# A nanobody against a YdhG-like domain

The nanobody discussed here covers a patch of beta strands and adjoining loops on a YdhG-like domain-containing protein. Small, polar and aromatic side chains share this surface, along with a glutamate and several lysines.

Target sequence: MNPSERIDQQIAALNDWRGHMMTRLRKLILEADPDITEEWKWETAVWSHQGLVCAVGAFKQTIKMNFFQGAFLEDPQKLFNAGLDAKKTRAIDFREGHTVDESALKDLIRAAVAHNSGGKRG

Starting nanobody: EVQLVESGGGLVQPGGSLTLSCAASGFTISNYNAAWYRQAPGKKRELVAYIDVAGEPDYMKSVKGRFTISRDNAKNSVYLQMNSLRAEDTAVYYCAAERFLSELSYWGQGTLVTVSS

Folding the sequences together gives this model.
């Protein structure tokens, strides 16, 4: 089973707002850059572009979007709200009813992609 | 049966070394962030060393440079190499595993390390 099919299965198993949120986040990730690829790593949905970009996991009351290099990204809209003391990673915790700033989120994803493409020498 | 089993604890003199091992069974440790915690008598449990799913380690300040956490996913195991041991390192050491991007976690039973002259 390929990574995209595994992600489909995970989303389908979530019969509530979390399934809808994962679908929305997946769409935004793929819209941010056409060269982003979907992976299934650590039994988790992962997106990559010349290295790890982000991952999305489901908790009982939260969808968490993890940025593997988030500490190195500019976040002018302060989207990161979890893992703020971590060495390299940052995350966004989404709860039911959370409004997603889609433009700001795509910009953040593009920043992560750019970091992988040219900024690995940081 | 899900288990984390620590081993390698014991009595050691100051300046000595020990290697702690943590063997996972019933689950695949490679999908987990792993950590070593310790608890001295009468004290709160504290995080000693952490290694994420990607293999990136981090350490509490007092052990940095002396302790090394590592993982061997092929052996389903995590290790803590402890060098230049001090009396204040005396504690029960616990292995813990936290599922990547999930609420699931497991704990071992602990292994005693005593540093005494």
């Amino acid at each position: 089973m390929n990574p995209s099919e595994r992600i489909d299965q995970q989303i389908a198993a979530l019969n509530d707002w979390r399934g809808h949120m994962m679908t929305r986040l997946r769409k935004l990730i793929l819209e941010a850059d056409p060269d982003i690829t979907e992976e299934w790593k650590w039994e988790t949905a992962v997106w990559s572009h010349q290295g790890l970009v982000c991952a999305v996991g489901a908790f009982k009351q939260t969808i968490k979007m993890n940025f593997f290099q988030g500490a190195f990204l500019e976040d002018p809209q302060k989207l990161f709200n979890a893992g703020l003391d971590a060495k390299k990673t940052r995350a966004i915790d989404f709860r039911e009813g959370h409004t997603v700033d889609e433009s700001a989120l795509k910009d953040l994803i593009r920043a992560a992609v750019a970091h992988n493409s040219g900024g690995k020498r940081g | 049966e899900v288990q984390l089993v620590e081993s390698g604890g014991g009595l050691v003199q100051p300046g000595g070394s020990l290697t702690l091992s943590c063997a996972a069974s019933g689950f695949t440790i490679s999908n987990y962030n792993a950590a070593w915690y310790r608890q001295a008598p009468g004290k709160k449990r504290e995080l000693v060393a952490y290694i994420d799913v990607a293999g990136e380690p981090d350490y509490m300040k007092s052990v940095k440079g002396r302790f090394t956490i590592s993982r061997d996913n092929a052996k389903n195991s995590v290790y803590l190499q402890m060098n230049s041991l001090r009396a204040e390192d005396t504690a029960v050491y616990y292995c813990a595993a936290e599922r990547f991007l999930s609420e699931l976690s497991y704990w071992g039973q602990g292994t005693l390390v005593t540093v005494s002259s």

All structures and outcomes below are computed predictions, and none has been checked by experiment. Residues are numbered sequentially along each chain, not by an antibody numbering scheme. Every substitution is made in the binder, and each variant is built on and compared with the working design, meaning the best design so far.

At the start, all three of the binder's complementarity-determining regions (CDRs) meet the target. Asn31 in CDR1 lies against target Trp42 and Glu43. In CDR2, Val53 touches target Trp42 and Glu56 pairs with target Lys88. From CDR3, Arg99 pairs with target Glu43, Phe100 and Leu101 lie across the strands, and Glu103 reaches target Phe59 and Lys60.

## CDR3 and the target's strands

What does L101S do in CDR3?

Result: Predicted binding is much weaker. Binder Leu101 rests on target Thr44, Ala55, Val56, Gly57, Lys64 and Asn66, whereas the serine variant has no reliably modelled position on the target. The small target alanine and glycine probably leave room that leucine fills and the short, polar serine cannot. The starting nanobody remains the working design.

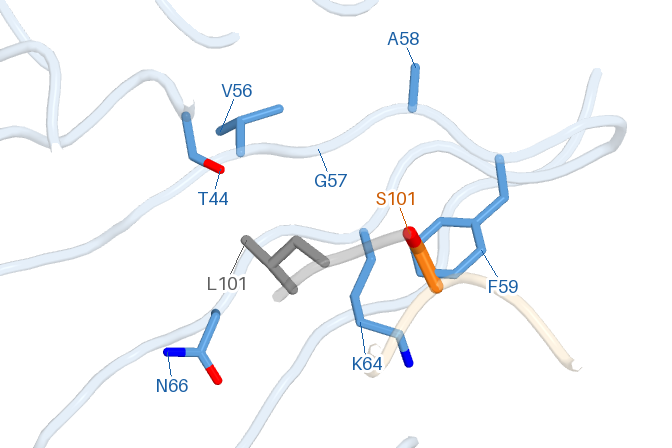
L101S is laid onto the earlier design's pose, with the old side chain in gray, the new one in orange and target residues including Thr44, Val56, Gly57 and Asn66 in blue. Each close-up shows one of several predicted models, with close polar atoms joined by dashes; a bond that most other predictions lack is treated as absent in the text.

How does the design respond to R99Y, earlier in the same loop?

Result: Predicted affinity falls steeply. Binder Arg99 forms a salt bridge, a close pairing of opposite charges, with target Glu43. With tyrosine there, the arrangement of the complex becomes uncertain. Loss of the positive charge is a likely cause, although the rigid ring may also fit poorly. The substitution is dropped.

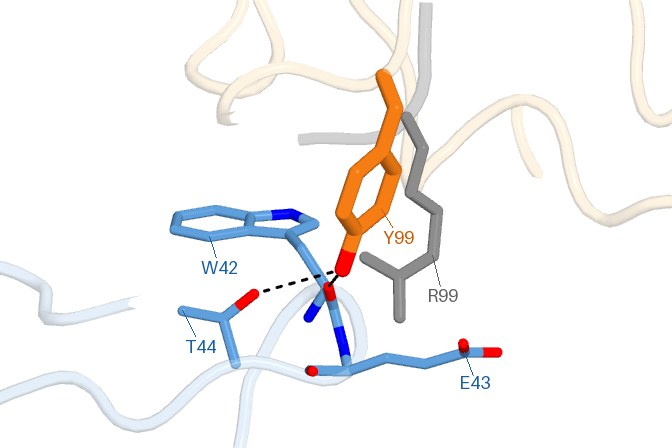
R99Y is shown with target Trp42, Glu43 and Thr44.

What happens when N31E in CDR1 joins R99Y, F100S and S102E in CDR3?

Result: The combination is predicted to diminish binding greatly and is not kept. In the working design, binder Asn31 and Arg99 both engage target Glu43, binder Phe100 sits against target Trp42, Thr44, Ala55 and Phe68, and binder Ser102 grazes target Phe59. The variant gives no dependable complex for comparison. It removes an aromatic ring and a positive charge while placing an acid near target Glu43. Any of these could hurt, and R99Y alone already causes a large predicted loss.

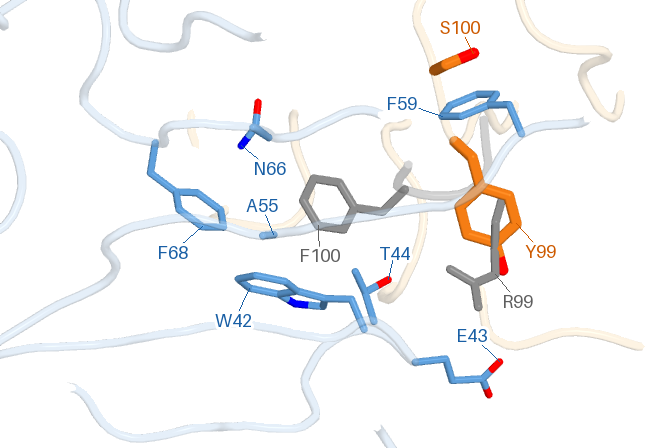
R99Y and F100S are overlaid on the earlier pose, near target Trp42, Glu43, Thr44 and Phe68.

What is the effect of F100N by itself?

Result: Predicted affinity is far lower, so Phe100 stays. This binder ring occupies a largely nonpolar patch made by target Trp42, Thr44, Ala55 and Phe68, and the asparagine variant cannot be placed with confidence. A small amide presumably covers the target's aromatic rings poorly, and burying it costs favorable interactions with water.

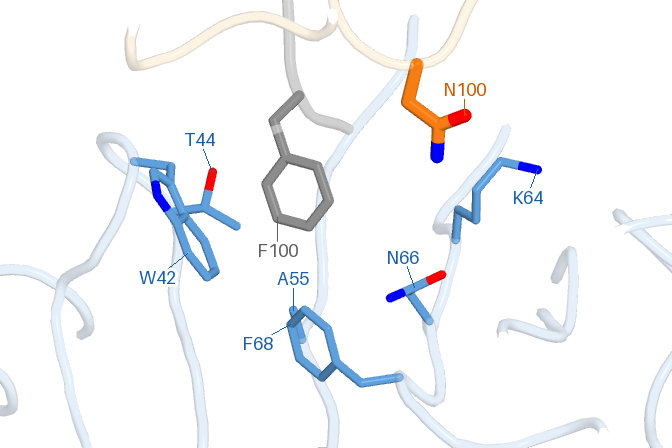
F100N is superimposed on the earlier pose, among target Trp42, Thr44, Ala55 and Phe68.

How do N31H, V53I, L101Q and E103V, spread over all three loops, fare together?

Result: This variant has much weaker predicted binding and is set aside. No trustworthy bound arrangement emerges, so only the old contacts can guide an explanation. The substitutions put at risk the hydrogen bonds from binder Asn31 to target Glu43 and from binder Glu103 to the backbone of target Lys60. They also enlarge binder Val53 beside target Trp42 and put a polar glutamine on the strands. The earlier serine result makes L101Q a suspect, but its share is not isolated.

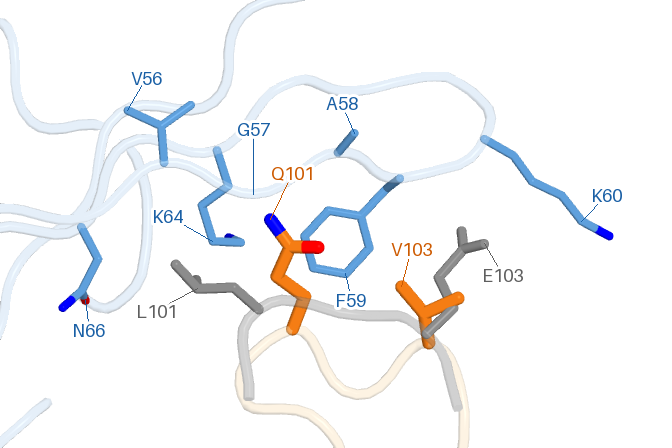
L101Q and E103V are laid onto the earlier pose, with target Val56, Gly57, Phe59, Lys60 and Lys64.

What follows from S102W, next to binder Leu101?

Result: Predicted affinity drops sharply, and the serine is retained. Binder Ser102 only brushes target Phe59, yet with tryptophan the nanobody has no well-defined placement. The large ring may crowd the interface or change the shape of CDR3. A residue with little target contact is not necessarily free to change.

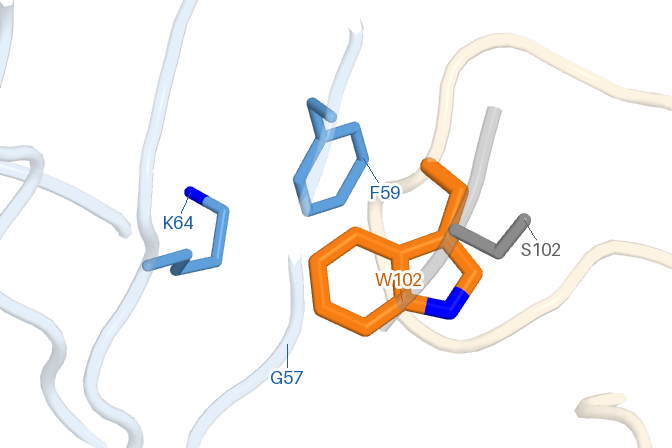
S102W is overlaid on the earlier pose, beside target Gly57, Phe59 and Lys64.

## The target's Trp42 loop and the adjoining strands

What does V53W do in CDR2?

Result: The substitution is predicted to diminish binding severely. Binder Val53 leans on target Trp42, while the variant's contacts cannot be assigned reliably. Two tryptophans can stack when space and orientation allow, but here the space probably suits a more compact side chain. The working design keeps valine.

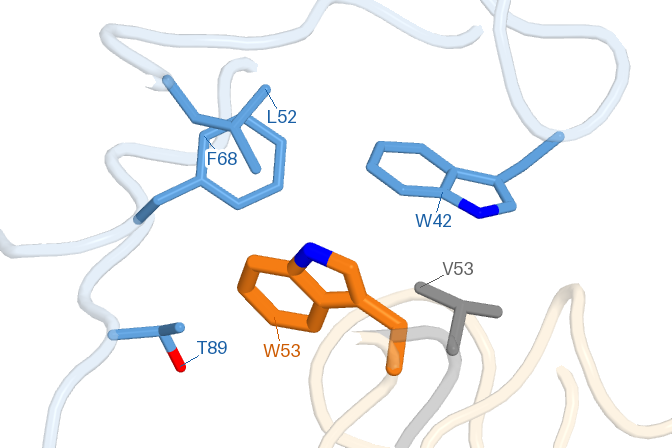
V53W is shown with target Trp42, Leu52, Phe68 and Thr89.

How does L101D, which brings an acid near target Lys64, affect the design?

Result: Predicted binding is far weaker, and the variant is discarded. The leucine's broad contact with the strands gives way to a complex of uncertain geometry. Aspartate could in principle pair with the target lysine, but the cost of burying a charge and losing nonpolar contact probably outweighs any attraction.

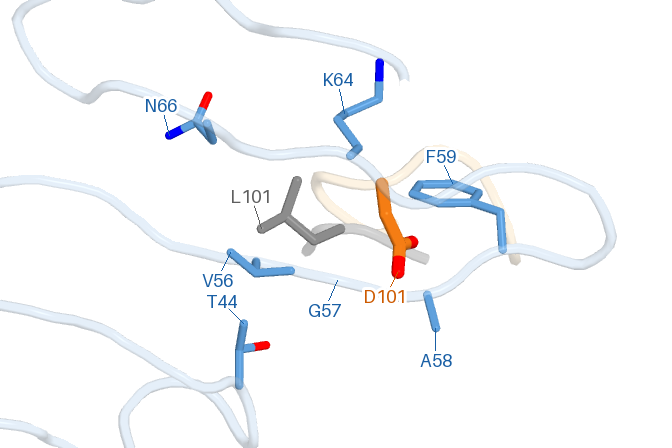
L101D is superimposed on the earlier pose, near target Thr44, Gly57, Lys64 and Asn66.

What comes of R99K, an exchange of one positive side chain for another?

Result: Predicted affinity rises, and R99K enters the working design. Binder Lys99 preserves the salt bridge that arginine makes with target Glu43 and also settles against that residue. Lysine's slimmer end may allow a closer fit. Taken with R99Y, this suggests that the position needs a positive charge and is sensitive to the shape carrying it.

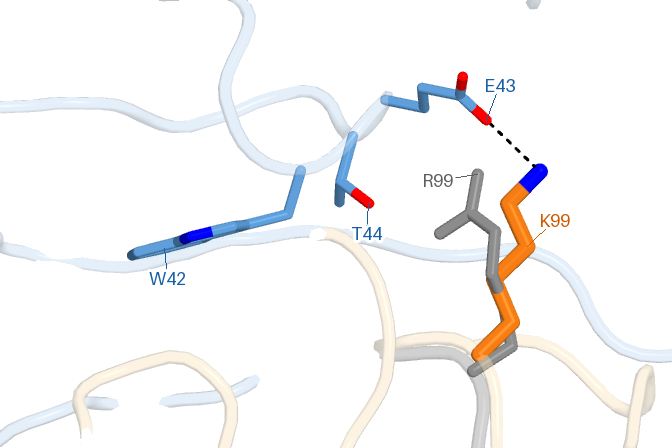
R99K is shown beside target Trp42, Glu43 and Thr44.

What is the joint effect of T28D and S30E in CDR1, P57T in CDR2 and the reversal K99R?

Result: Predicted binding is essentially unchanged, and none of these is carried forward. Binder Thr28 has no consistent target contact, whereas Asp28 brings a negative charge close to the negative target Glu43. Binder position 30 skims target Trp42 as either serine or glutamate. Binder Thr57 makes a backbone hydrogen bond to target Lys87, which the proline hardly reaches, and binder Arg99 keeps the salt bridge without lysine's close fit. Gains and losses may cancel, but this variant cannot separate them.

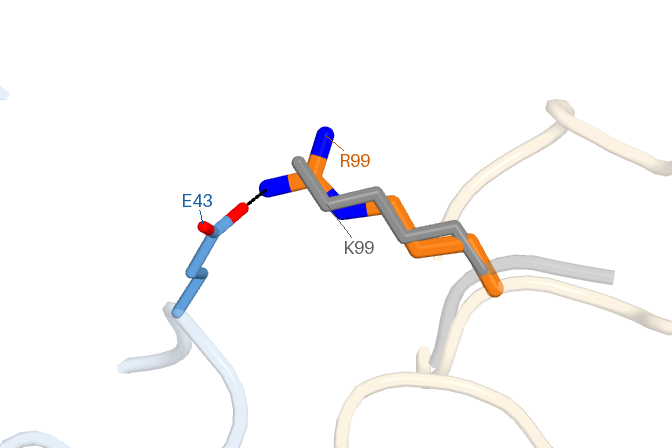
K99R is shown with target Glu43.

Where does L101T, with its branched side chain, leave the design?

Result: Predicted affinity is much lower, so binder Leu101 remains. Leucine spans the strand surface around target Gly57, while threonine yields no convincing placement of the nanobody. Serine, aspartate and threonine are all smaller and more polar than leucine, and their shared outcome points to a need for nonpolar bulk here.

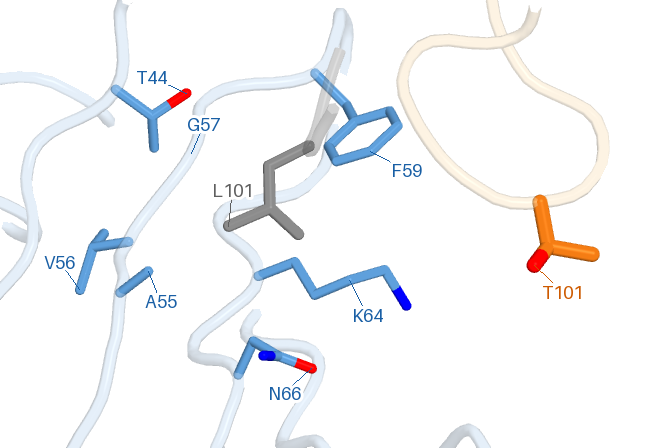
L101T is laid onto the earlier pose, with target Thr44, Ala55, Val56, Gly57 and Asn66.

## The CDR1 and CDR2 side of the interface

What does S30R do in CDR1?

Result: It is predicted to boost binding and joins R99K in the working design. Both the old serine and the new arginine make only glancing contact with target Trp42, so the contacts do not explain the gain. Longer-range attraction to target Glu43 is one possibility.

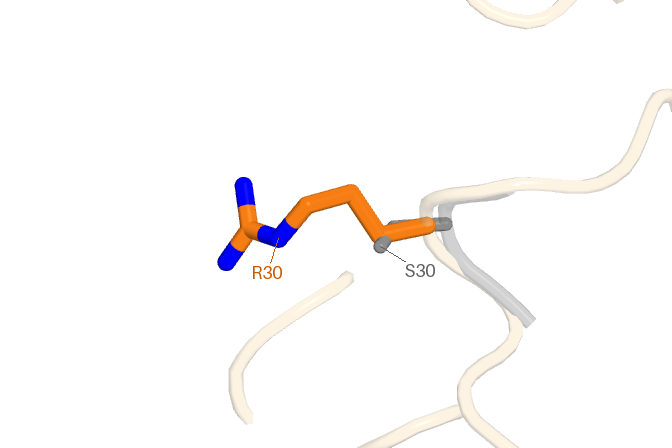
S30R is shown with no target residue close enough to be drawn.

How does V53I behave as a single substitution?

Result: Predicted binding is weaker, and the working design stays as it is. Binder Ile53 lies against target Trp42 as valine does, but nearby binder Glu56 loses its close packing with target Lys88. The extra carbon may shift CDR2 enough to disturb that neighboring contact.

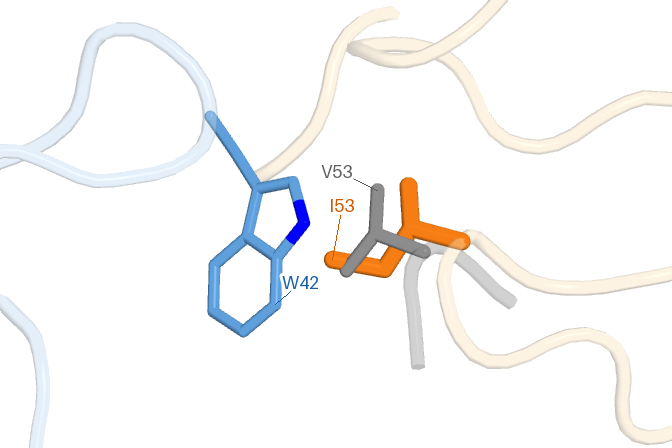
V53I is shown next to target Trp42.

What happens when V53I is combined with A54L and P57T in CDR2 and E103D in CDR3?

Result: Predicted affinity is higher, and all four substitutions pass into the working design. Binder Ala54 has no lasting contact with the target, but Leu54 reaches target Trp42, Leu52 and Phe68. Binder Ile53 stays against target Trp42. Binder Pro57, which in the preceding working design has a backbone hydrogen bond to target Lys87, becomes a threonine that only grazes it. Binder Asp103 keeps the contact with target Phe59 and the hydrogen bond to the backbone of target Lys60, though it no longer nestles against that lysine.

The added nonpolar contact from binder Leu54 is a plausible source of the gain, but no variant tests it alone. V53I, unfavorable by itself, may be either helped or simply outweighed by its companions.

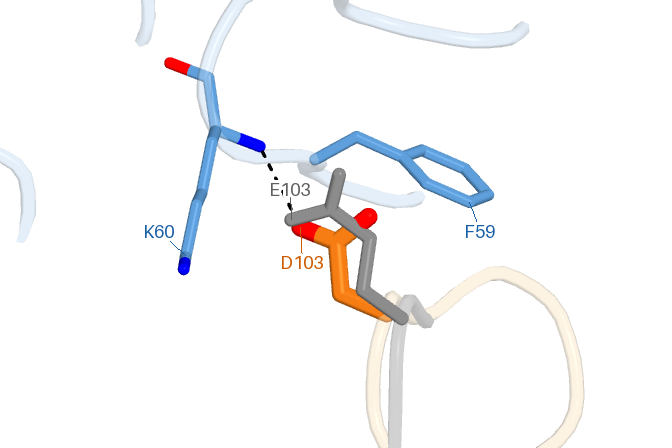
E103D is shown with target Phe59 and Lys60.

What is the effect of E56D, which shortens an acidic side chain in CDR2?

Result: Predicted affinity holds about level, and Glu56 is kept. Either acid lies against target Lys88 and forms a salt bridge with it, suggesting that this pairing tolerates both lengths. Binder Leu54 loses its contact with target Phe68 in the variant, without an evident net cost.

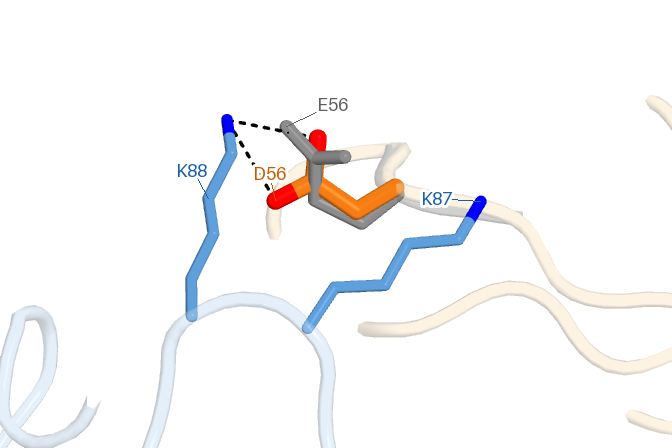
E56D is shown near target Lys87 and Lys88.

How does the design respond to A34P in CDR1?

Result: Predicted binding stays about the same, and the substitution is not adopted. Neither alanine nor proline makes a persistent contact with the target. Proline restricts the backbone, but that restriction apparently matters little to the modelled interface.

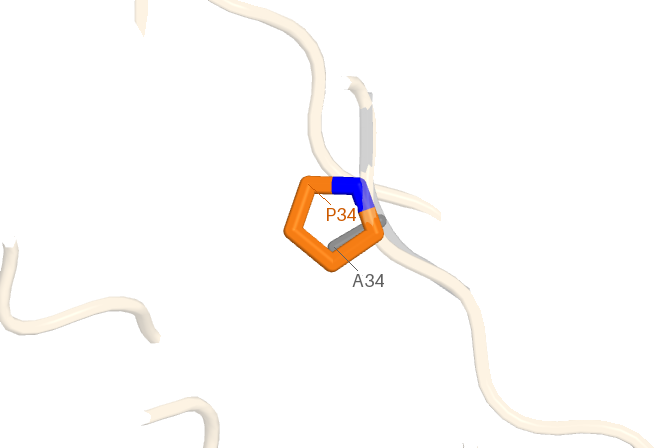
A34P is shown with no target residue near enough to be drawn.

## The whole interface

The best design overall carries S30R, V53I, A54L, P57T, R99K and E103D. Its predicted binding is much stronger than that of the starting nanobody, and its interface is modelled with confidence.

Final nanobody: EVQLVESGGGLVQPGGSLTLSCAASGFTIRNYNAAWYRQAPGKKRELVAYIDILGETDYMKSVKGRFTISRDNAKNSVYLQMNSLRAEDTAVYYCAAEKFLSDLSYWGQGTLVTVSS

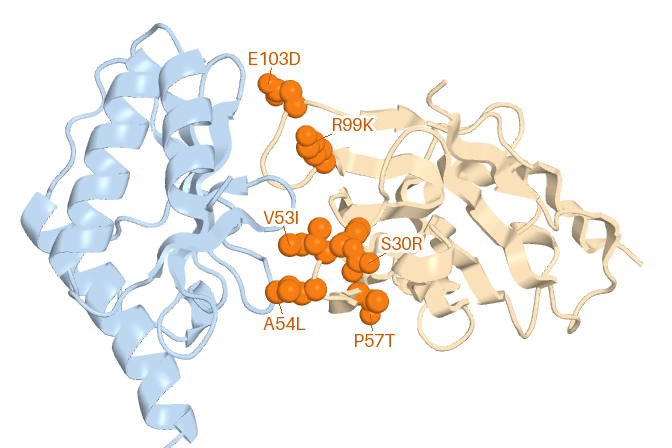
The whole final complex is shown with the target in pale blue, the binder in pale orange and the side chains that differ from the start as orange spheres.

The predictions favor a nonpolar center supplied by CDR3: an aromatic ring at binder position 100 against target Trp42 and Phe68, and leucine at binder position 101 over the strands around target Gly57. Aliphatic side chains at binder positions 53 and 54 extend the coverage of target Trp42, although Ile53 and Leu54 are supported only as part of a combination.

Around this center, the predictions favor complementary polar groups. Binder position 99 needs a positive charge facing target Glu43, preferably lysine, and either acid serves at binder position 56 opposite target Lys88. The best design also retains hydrogen bonds from binder Asn31 to target Glu43 and from an acid at binder position 103 to the backbone of target Lys60. Arginine is preferred to serine at binder position 30, for reasons the contacts leave open.

The predictions argue against small or polar replacements at binder positions 100 and 101, tyrosine in place of the charge at 99, and tryptophan at 53 or 102.